# Side-chain swaps in a nanobody against a bacterial DUF3024 domain-containing protein

Target sequence: MALSEFERKRVEKVMEAFMERRRPPAHVRDRLDFVWRLEGQSVSLYEVRPLMDDASRIVENPVFKATFVRKSGRWKLYWQRADLKWHGYDPHPELASLEDVLQVVEKDEYACFFG

Starting nanobody, numbered sequentially along the chain: QVQLVESGGGLVQAGGSLRLSCGASGTIDSLFSIGWYRQASGKQRELVASIYIGWYRIYADSVKGRFTISRDNAKNTVYLQMNSLKPEDTAVYYCKALDVTPDDEYDYWGQGTQVTVSS

A model of the two together, with the target as the first chain:
């Protein structure tokens, strides 16, 4: 189920470009940062910040998960709701490219991904 | 040095809308955060919505889908569009900015603007 080496390199290029545009400046990363991961066919982004009532504890909060569907060549987009489970993102449940996923997530039209 | 001045508060019926403005005396481009807090009578001040690092928006759960934060860098102004207002939204709304440098940090608060939502 994993991506090919070529597909993985493409994902890395797209996500590295996103990080270059959006990652906080180094001097504030102890207050707010982001990390991304590729696991199998899924790319995920997490917000990284200290707990509000215990700054010594760093937590990762899910922003989105996008899963590549080999049959269609498309990406399914998920977000985490208050039940702490992944749900399909109904306005754009599937997108043609990872770049399109990032544009939708960055716009966050319905305040689902950030916060 | 950043001075913050809120405007746009007032009395509105439940279900109505208001737009708050926070004018800044200096550039807001480099601030770590700028946004809105509110304090209802007898309660602790709470975050409503904020923009971090120029683009990363956070909303309190109680306002998601109803409130929208935005900014206009040319005017050094941050807006809070409040739709579908409820009596529970009644509070003094404060603009708050946080500037974080490698060596120091500094909070800036406005004086507040009253929002009253009648049933």

All structures and binding effects here are model predictions, so experiments might show something different.

## The aromatic residues and their neighbors

Problem: What does F32L+Y56W+Y59N do to the starting nanobody?

Solution: Predicted affinity decreases sharply, and no reliable binding pose emerges. In the parent sequence, F32 rests against target V28, R31 and L32, while Y56 lies against target L32, F34, E47 and F114 and hydrogen-bonds to E47. Y59 has no stable contact. Two contact residues change together, so neither can be singled out.

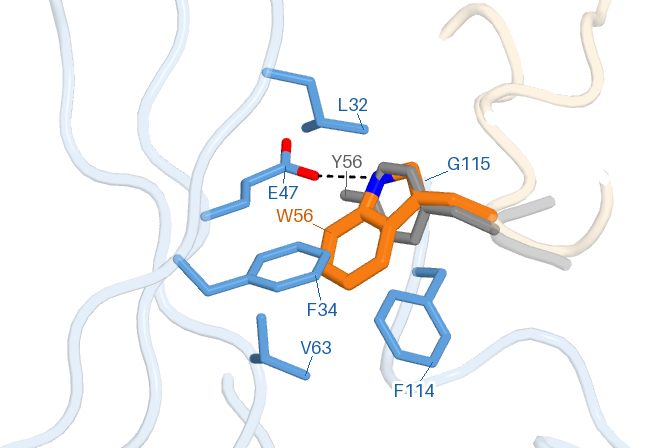
Y56W near target F34, E47 and F114, with the old side chain gray, the new one orange and target residues blue. The close-ups each come from a single predicted structure, whose polar contacts are dashed; the text goes by what most predictions agree on, which may be fewer bonds.

Problem: How does F32M+T101N fare?

Solution: It comes out far behind in the prediction, with its placement uncertain. Flexible methionine replaces the CDR1 ring beside target V28, and asparagine replaces a CDR3 threonine that only grazes target H27. Either swap could be responsible.

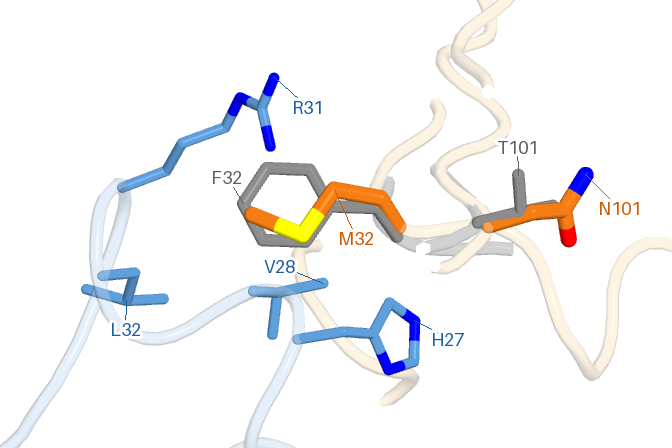
F32M+T101N with target H27, V28, R31 and L32.

Problem: What happens with W55L+R57V+I58Y in CDR2?

Solution: The design is predicted to bind much more weakly and finds no dependable pose. W55 covers target R22, F34 and F114 and hydrogen-bonds to the R22 backbone, whereas R57 and I58 make only light contact. Leucine lacks tryptophan's broad ring and NH donor, making it a plausible cause.

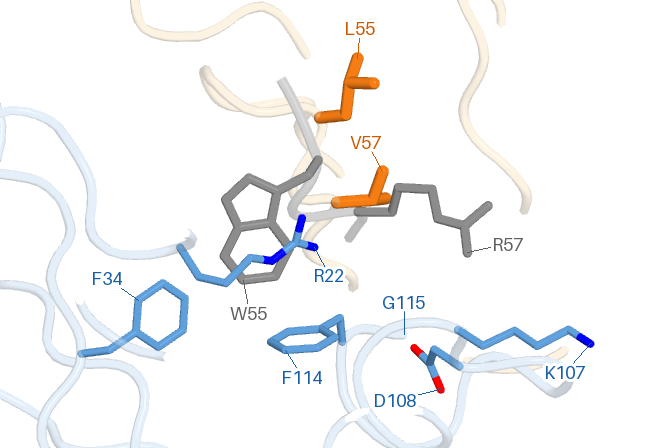
W55L+R57V with target R22, F34, F114 and G115.

Problem: What is the effect of F32Y+L98W?

Solution: The pair is predicted to be strongly deleterious, leaving the pose unresolved. Tyrosine adds a hydroxyl to the ring beside target V28 and L32, and tryptophan enlarges a residue that just brushes target R31. Crowding is one possible explanation.

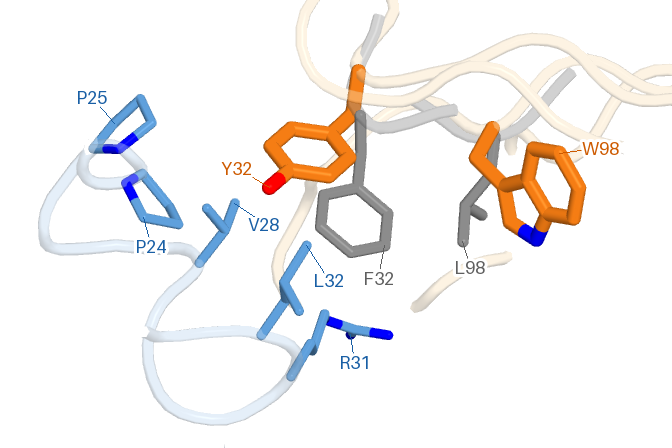
F32Y+L98W laid onto the parent's pose, near target V28, R31 and L32.

Problem: How does Y59R+E105D compare with the parent sequence?

Solution: It is predicted to be about neutral and is not kept. R59 gains a hydrogen bond to the backbone of target G115, and the shorter D105 preserves the salt bridge to target R31. An extra hydrogen bond need not bring a net gain.

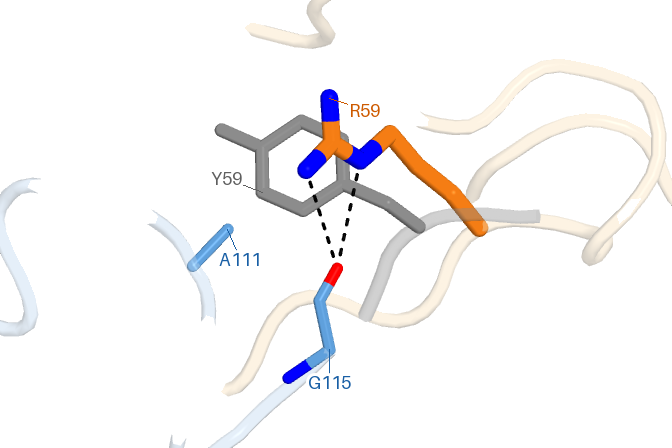
Y59R with target A111 and G115.

Problem: What follows from I53F+R57W?

Solution: Predicted affinity decreases steeply, with no trustworthy pose. I53 sits against target P24 and L32, and R57 skims target F114 and G115. Two bulky rings may be more than these sites can hold.

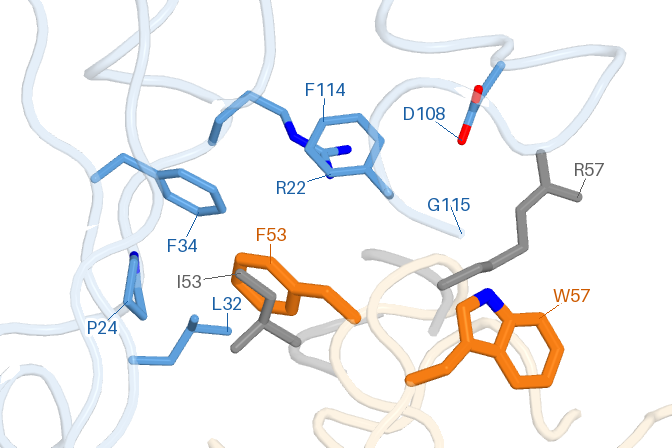
I53F+R57W with target P24, L32, F114 and G115.

## Around the edges of the interface

Problem: What does R57K+I58K+V100I change?

Solution: This design comes out ahead in the prediction and becomes the parent sequence. I58 scarcely reaches target E47, but K58 forms a salt bridge with it, despite the like charge of target R49 nearby. K57 stays peripheral, and I100 keeps valine's backbone hydrogen bond to target H27 and its packing against V28 and R31. The salt bridge is the likeliest contributor, though it is not tested alone.

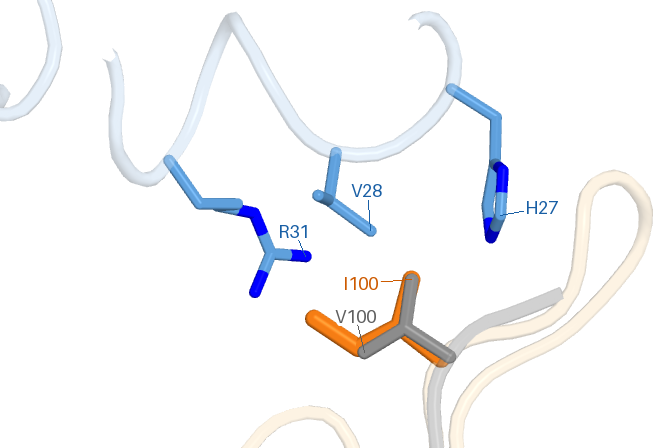
V100I with target H27, V28 and R31.

Problem: How does the new parent sequence respond to F32L+L98F?

Solution: It is predicted to bind far more weakly, without a settled pose. A ring disappears at position 32 and appears at 98, both beside target R31. Total hydrophobic bulk is unchanged, so its arrangement may be what matters.

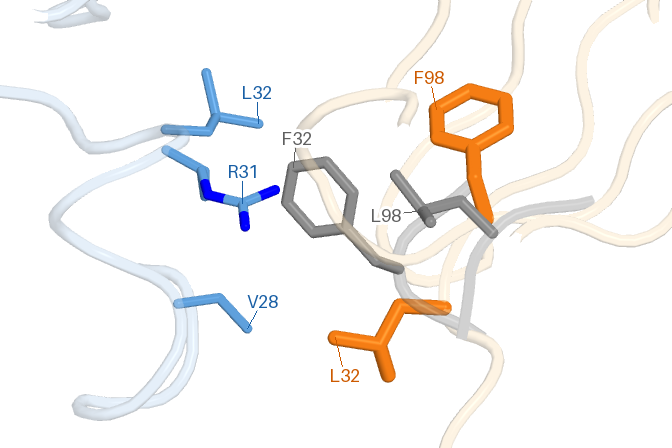
F32L+L98F laid onto the parent's pose, near target V28, R31 and L32.

Problem: What comes of D29S+I53L?

Solution: Predicted affinity increases, and both swaps are carried forward. Position 29 has no lasting contact before or after, and L53 meets target P24 and L32 as isoleucine does. The differences lie elsewhere: W55 gains packing against target E106, and K58 and Y59 gain hydrogen bonds to the backbones of target F114 and G115, respectively. Lost are the W55 bond to target R22, the K64 bond to target G115 and Y56's packing on target E47. Leucine's different branching may let CDR2 settle differently.

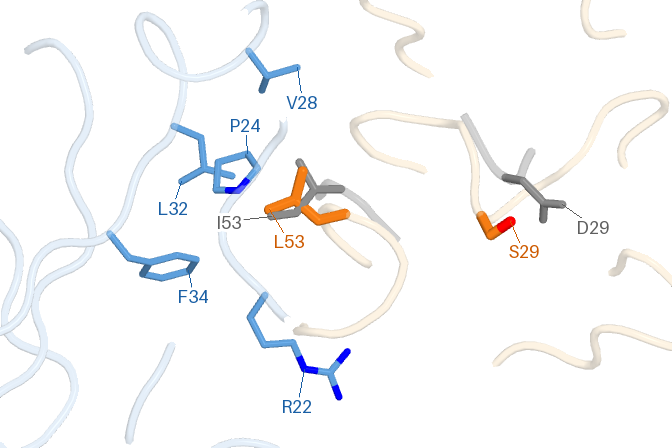
D29S+I53L with target P24, V28 and L32.

## The CDR2 and CDR3 loops

Problem: How does Y52K+W55E+K58Q perform?

Solution: It falls far behind in the prediction, and no convincing pose remains. Y52 only brushes target L32 and R49, but W55E puts a charge against target F34 and F114, and neutral glutamine cannot form K58's salt bridge. Both changes are probably costly.

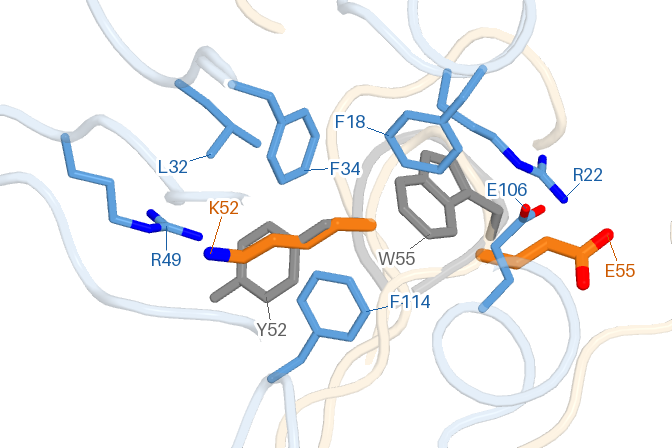
Y52K+W55E laid onto the parent's pose, near target L32, F34, R49 and F114.

Problem: What does the prediction make of Y56W+K58R?

Solution: The pair is predicted to be highly deleterious. W56 keeps tyrosine's hydrophobic partners and hydrogen bond to target E47 and reaches target V63, but loses a bond to target R49. R58 lies against the like-charged R49, without the E47 salt bridge or the bond to target F114. Y59's backbone bond also goes. Keeping a positive charge seems insufficient when it is placed differently.

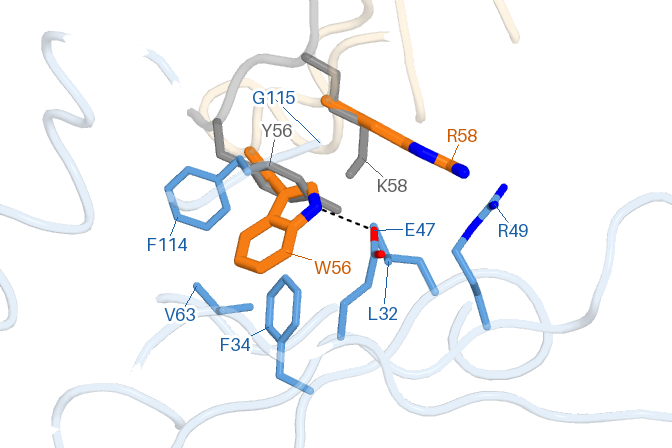
Y56W+K58R with target F34, E47, R49, V63 and F114.

Problem: What happens in CDR3 with L98I+I100T+T101D?

Solution: Predicted affinity decreases greatly. Smaller, polar T100 loses isoleucine's packing on target R31 and the backbone hydrogen bond to target H27. I98 loses its faint contact with R31, while D101 still only grazes H27. This suggests that a hydrophobic residue at 100 helps seat the loop.

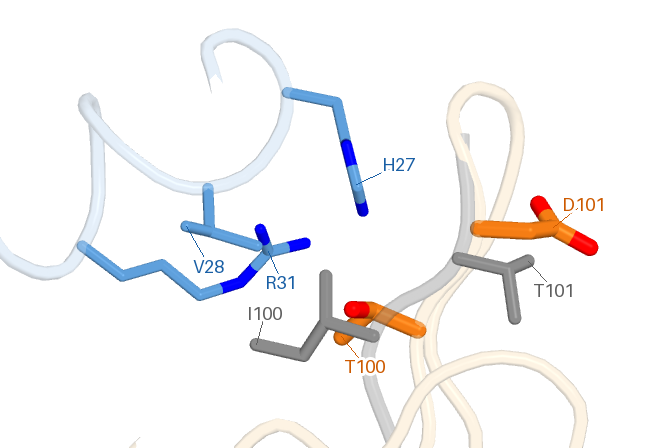
I100T+T101D with target H27, V28 and R31.

Problem: How does Y56V+Y59M+P102Y turn out?

Solution: Much weaker binding is predicted. V56 touches only target F114, giving up tyrosine's packing on L32 and F34 and its hydrogen bonds to E47 and R49. M59 still meets target A111 but loses the backbone bond to G115, and Y102 loses proline's contact with target H27. Hydrogen bonds from K58 and I100 vanish too, so both loops loosen.

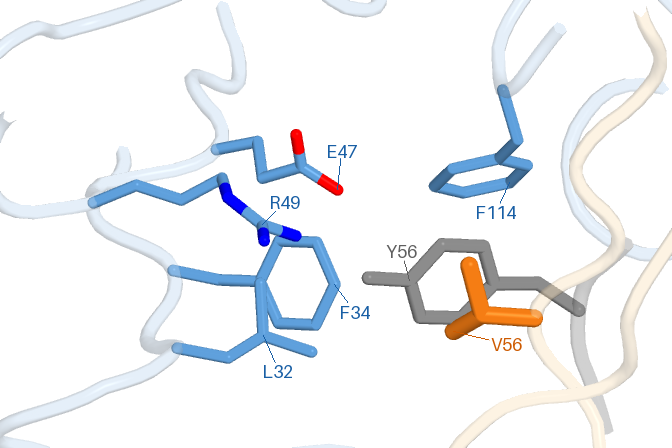
Y56V with target L32, F34, E47, R49 and F114.

Problem: What is the result of Y56N+T101L?

Solution: It comes out far behind in the prediction and has no reliable pose. Asparagine can form hydrogen bonds, but lacks the ring that spans target L32, F34 and F114. Since T101 hardly engages the target, position 56 is the likelier cause.

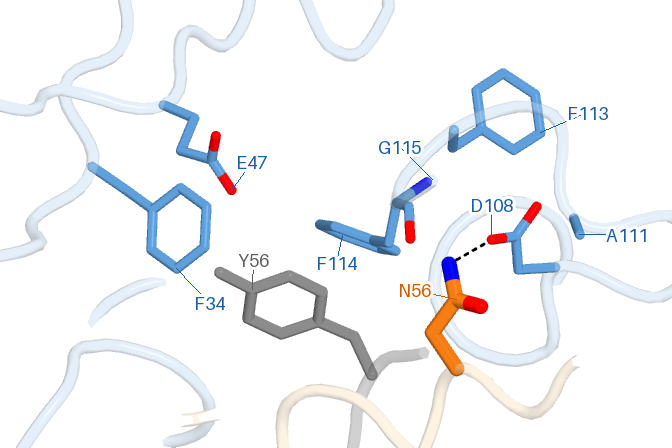
Y56N with target F34, E47 and F114.

## CDR1 and the charged contacts

Problem: What does F32V+E105D do?

Solution: The design is predicted to bind more tightly and becomes the parent sequence. V32 touches target V28 but no longer R31 or L32, and D105 maintains the salt bridge to target R31. I100 regains packing on V28, and Y56 trades packing on target L32 for E47. E105D also appears in the neutral design, which tentatively points to valine. Its compact, branched shape may let the loops sit closer, although the contacts do not explain why designs carrying leucine or methionine here fare so differently.

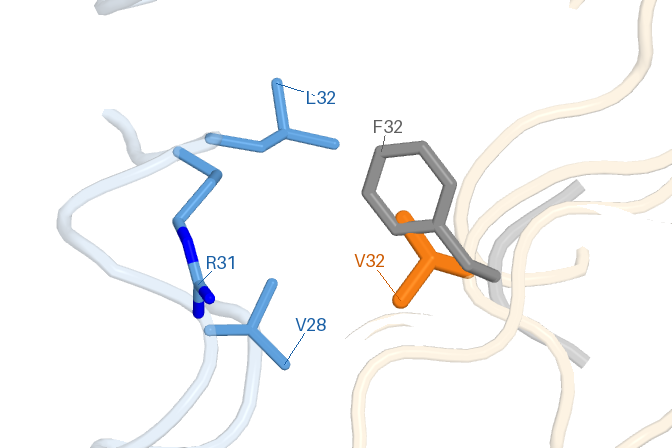
F32V with target V28, R31 and L32.

Problem: How does K58H+T101S compare?

Solution: Predicted affinity decreases sharply. Histidine, shorter and mostly uncharged, loses lysine's salt bridge to target E47 and hydrogen bond to target F114. W55 also loses contact with target F18, and K64 its packing on target A111. S101 grazes target H27 just as threonine does, which points toward position 58.

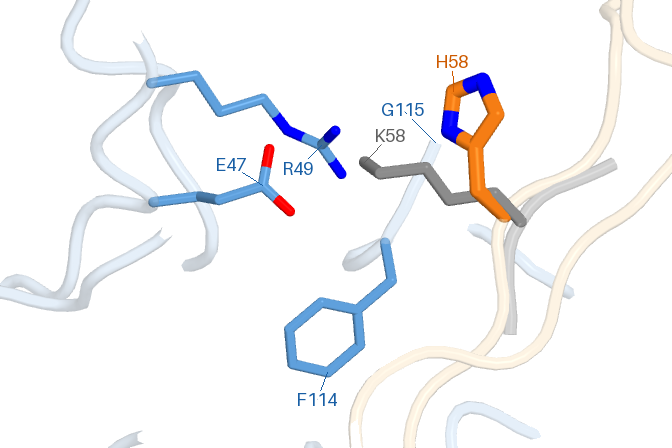
K58H with target E47, R49, F114 and G115.

Problem: What is the outcome of Y56V+K58N?

Solution: It is predicted to bind more weakly. V56 retains only target F114, N58 merely brushes target F114 and G115, and neither engages target E47. New packing of Y52 on target L32 and L53 on target F34 may soften the loss.

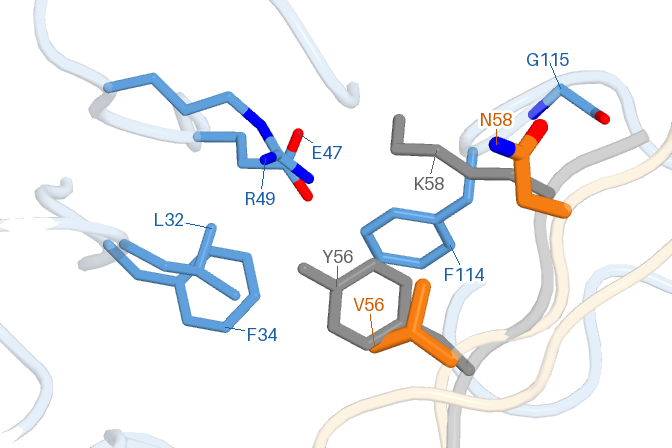
Y56V+K58N with target L32, F34, E47 and F114.

## The interface as a whole

The best design carries D29S+F32V+I53L+R57K+I58K+V100I+E105D. It comes out far ahead of the start in the prediction, with a confidently modelled interface.

Its sequence: QVQLVESGGGLVQAGGSLRLSCGASGTISSLVSIGWYRQASGKQRELVASIYLGWYKKYADSVKGRFTISRDNAKNTVYLQMNSLKPEDTAVYYCKALDITPDDDYDYWGQGTQVTVSS

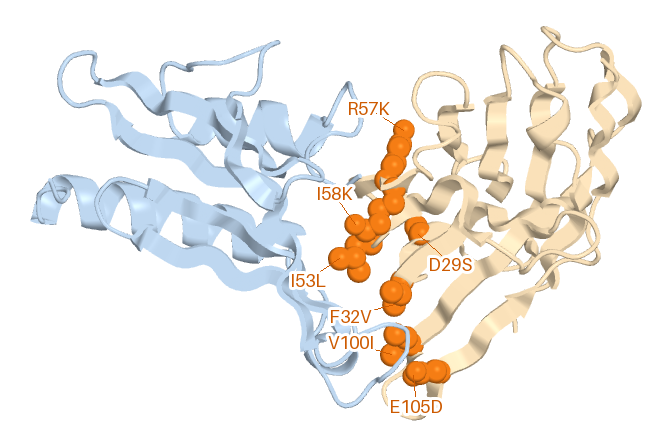
The final complex, with the target pale blue, the nanobody pale orange and side chains that differ from the start as orange spheres.

The predictions favor an aromatic CDR2 core, with W55 against target F18, R22, F34, E106 and F114, and Y56 against F34 and F114 while hydrogen-bonding to E47. Lysine at 58 pairs with target E47, and Y59 and framework K64 hold the target's A111 to G115 loop.

Around target P24 to L32, the predictions favor aliphatic side chains: valine at 32, leucine at 53 and isoleucine at 100. P102 rests on target H27, and an acidic residue at 105 pairs with target R31.

Since the swaps come in groups, individual preferences remain inferences. The predictions argue against replacing W55, Y56 or K58, even with similar residues, against a polar residue at 100, and against adding rings at 53, 57, 98 or 102.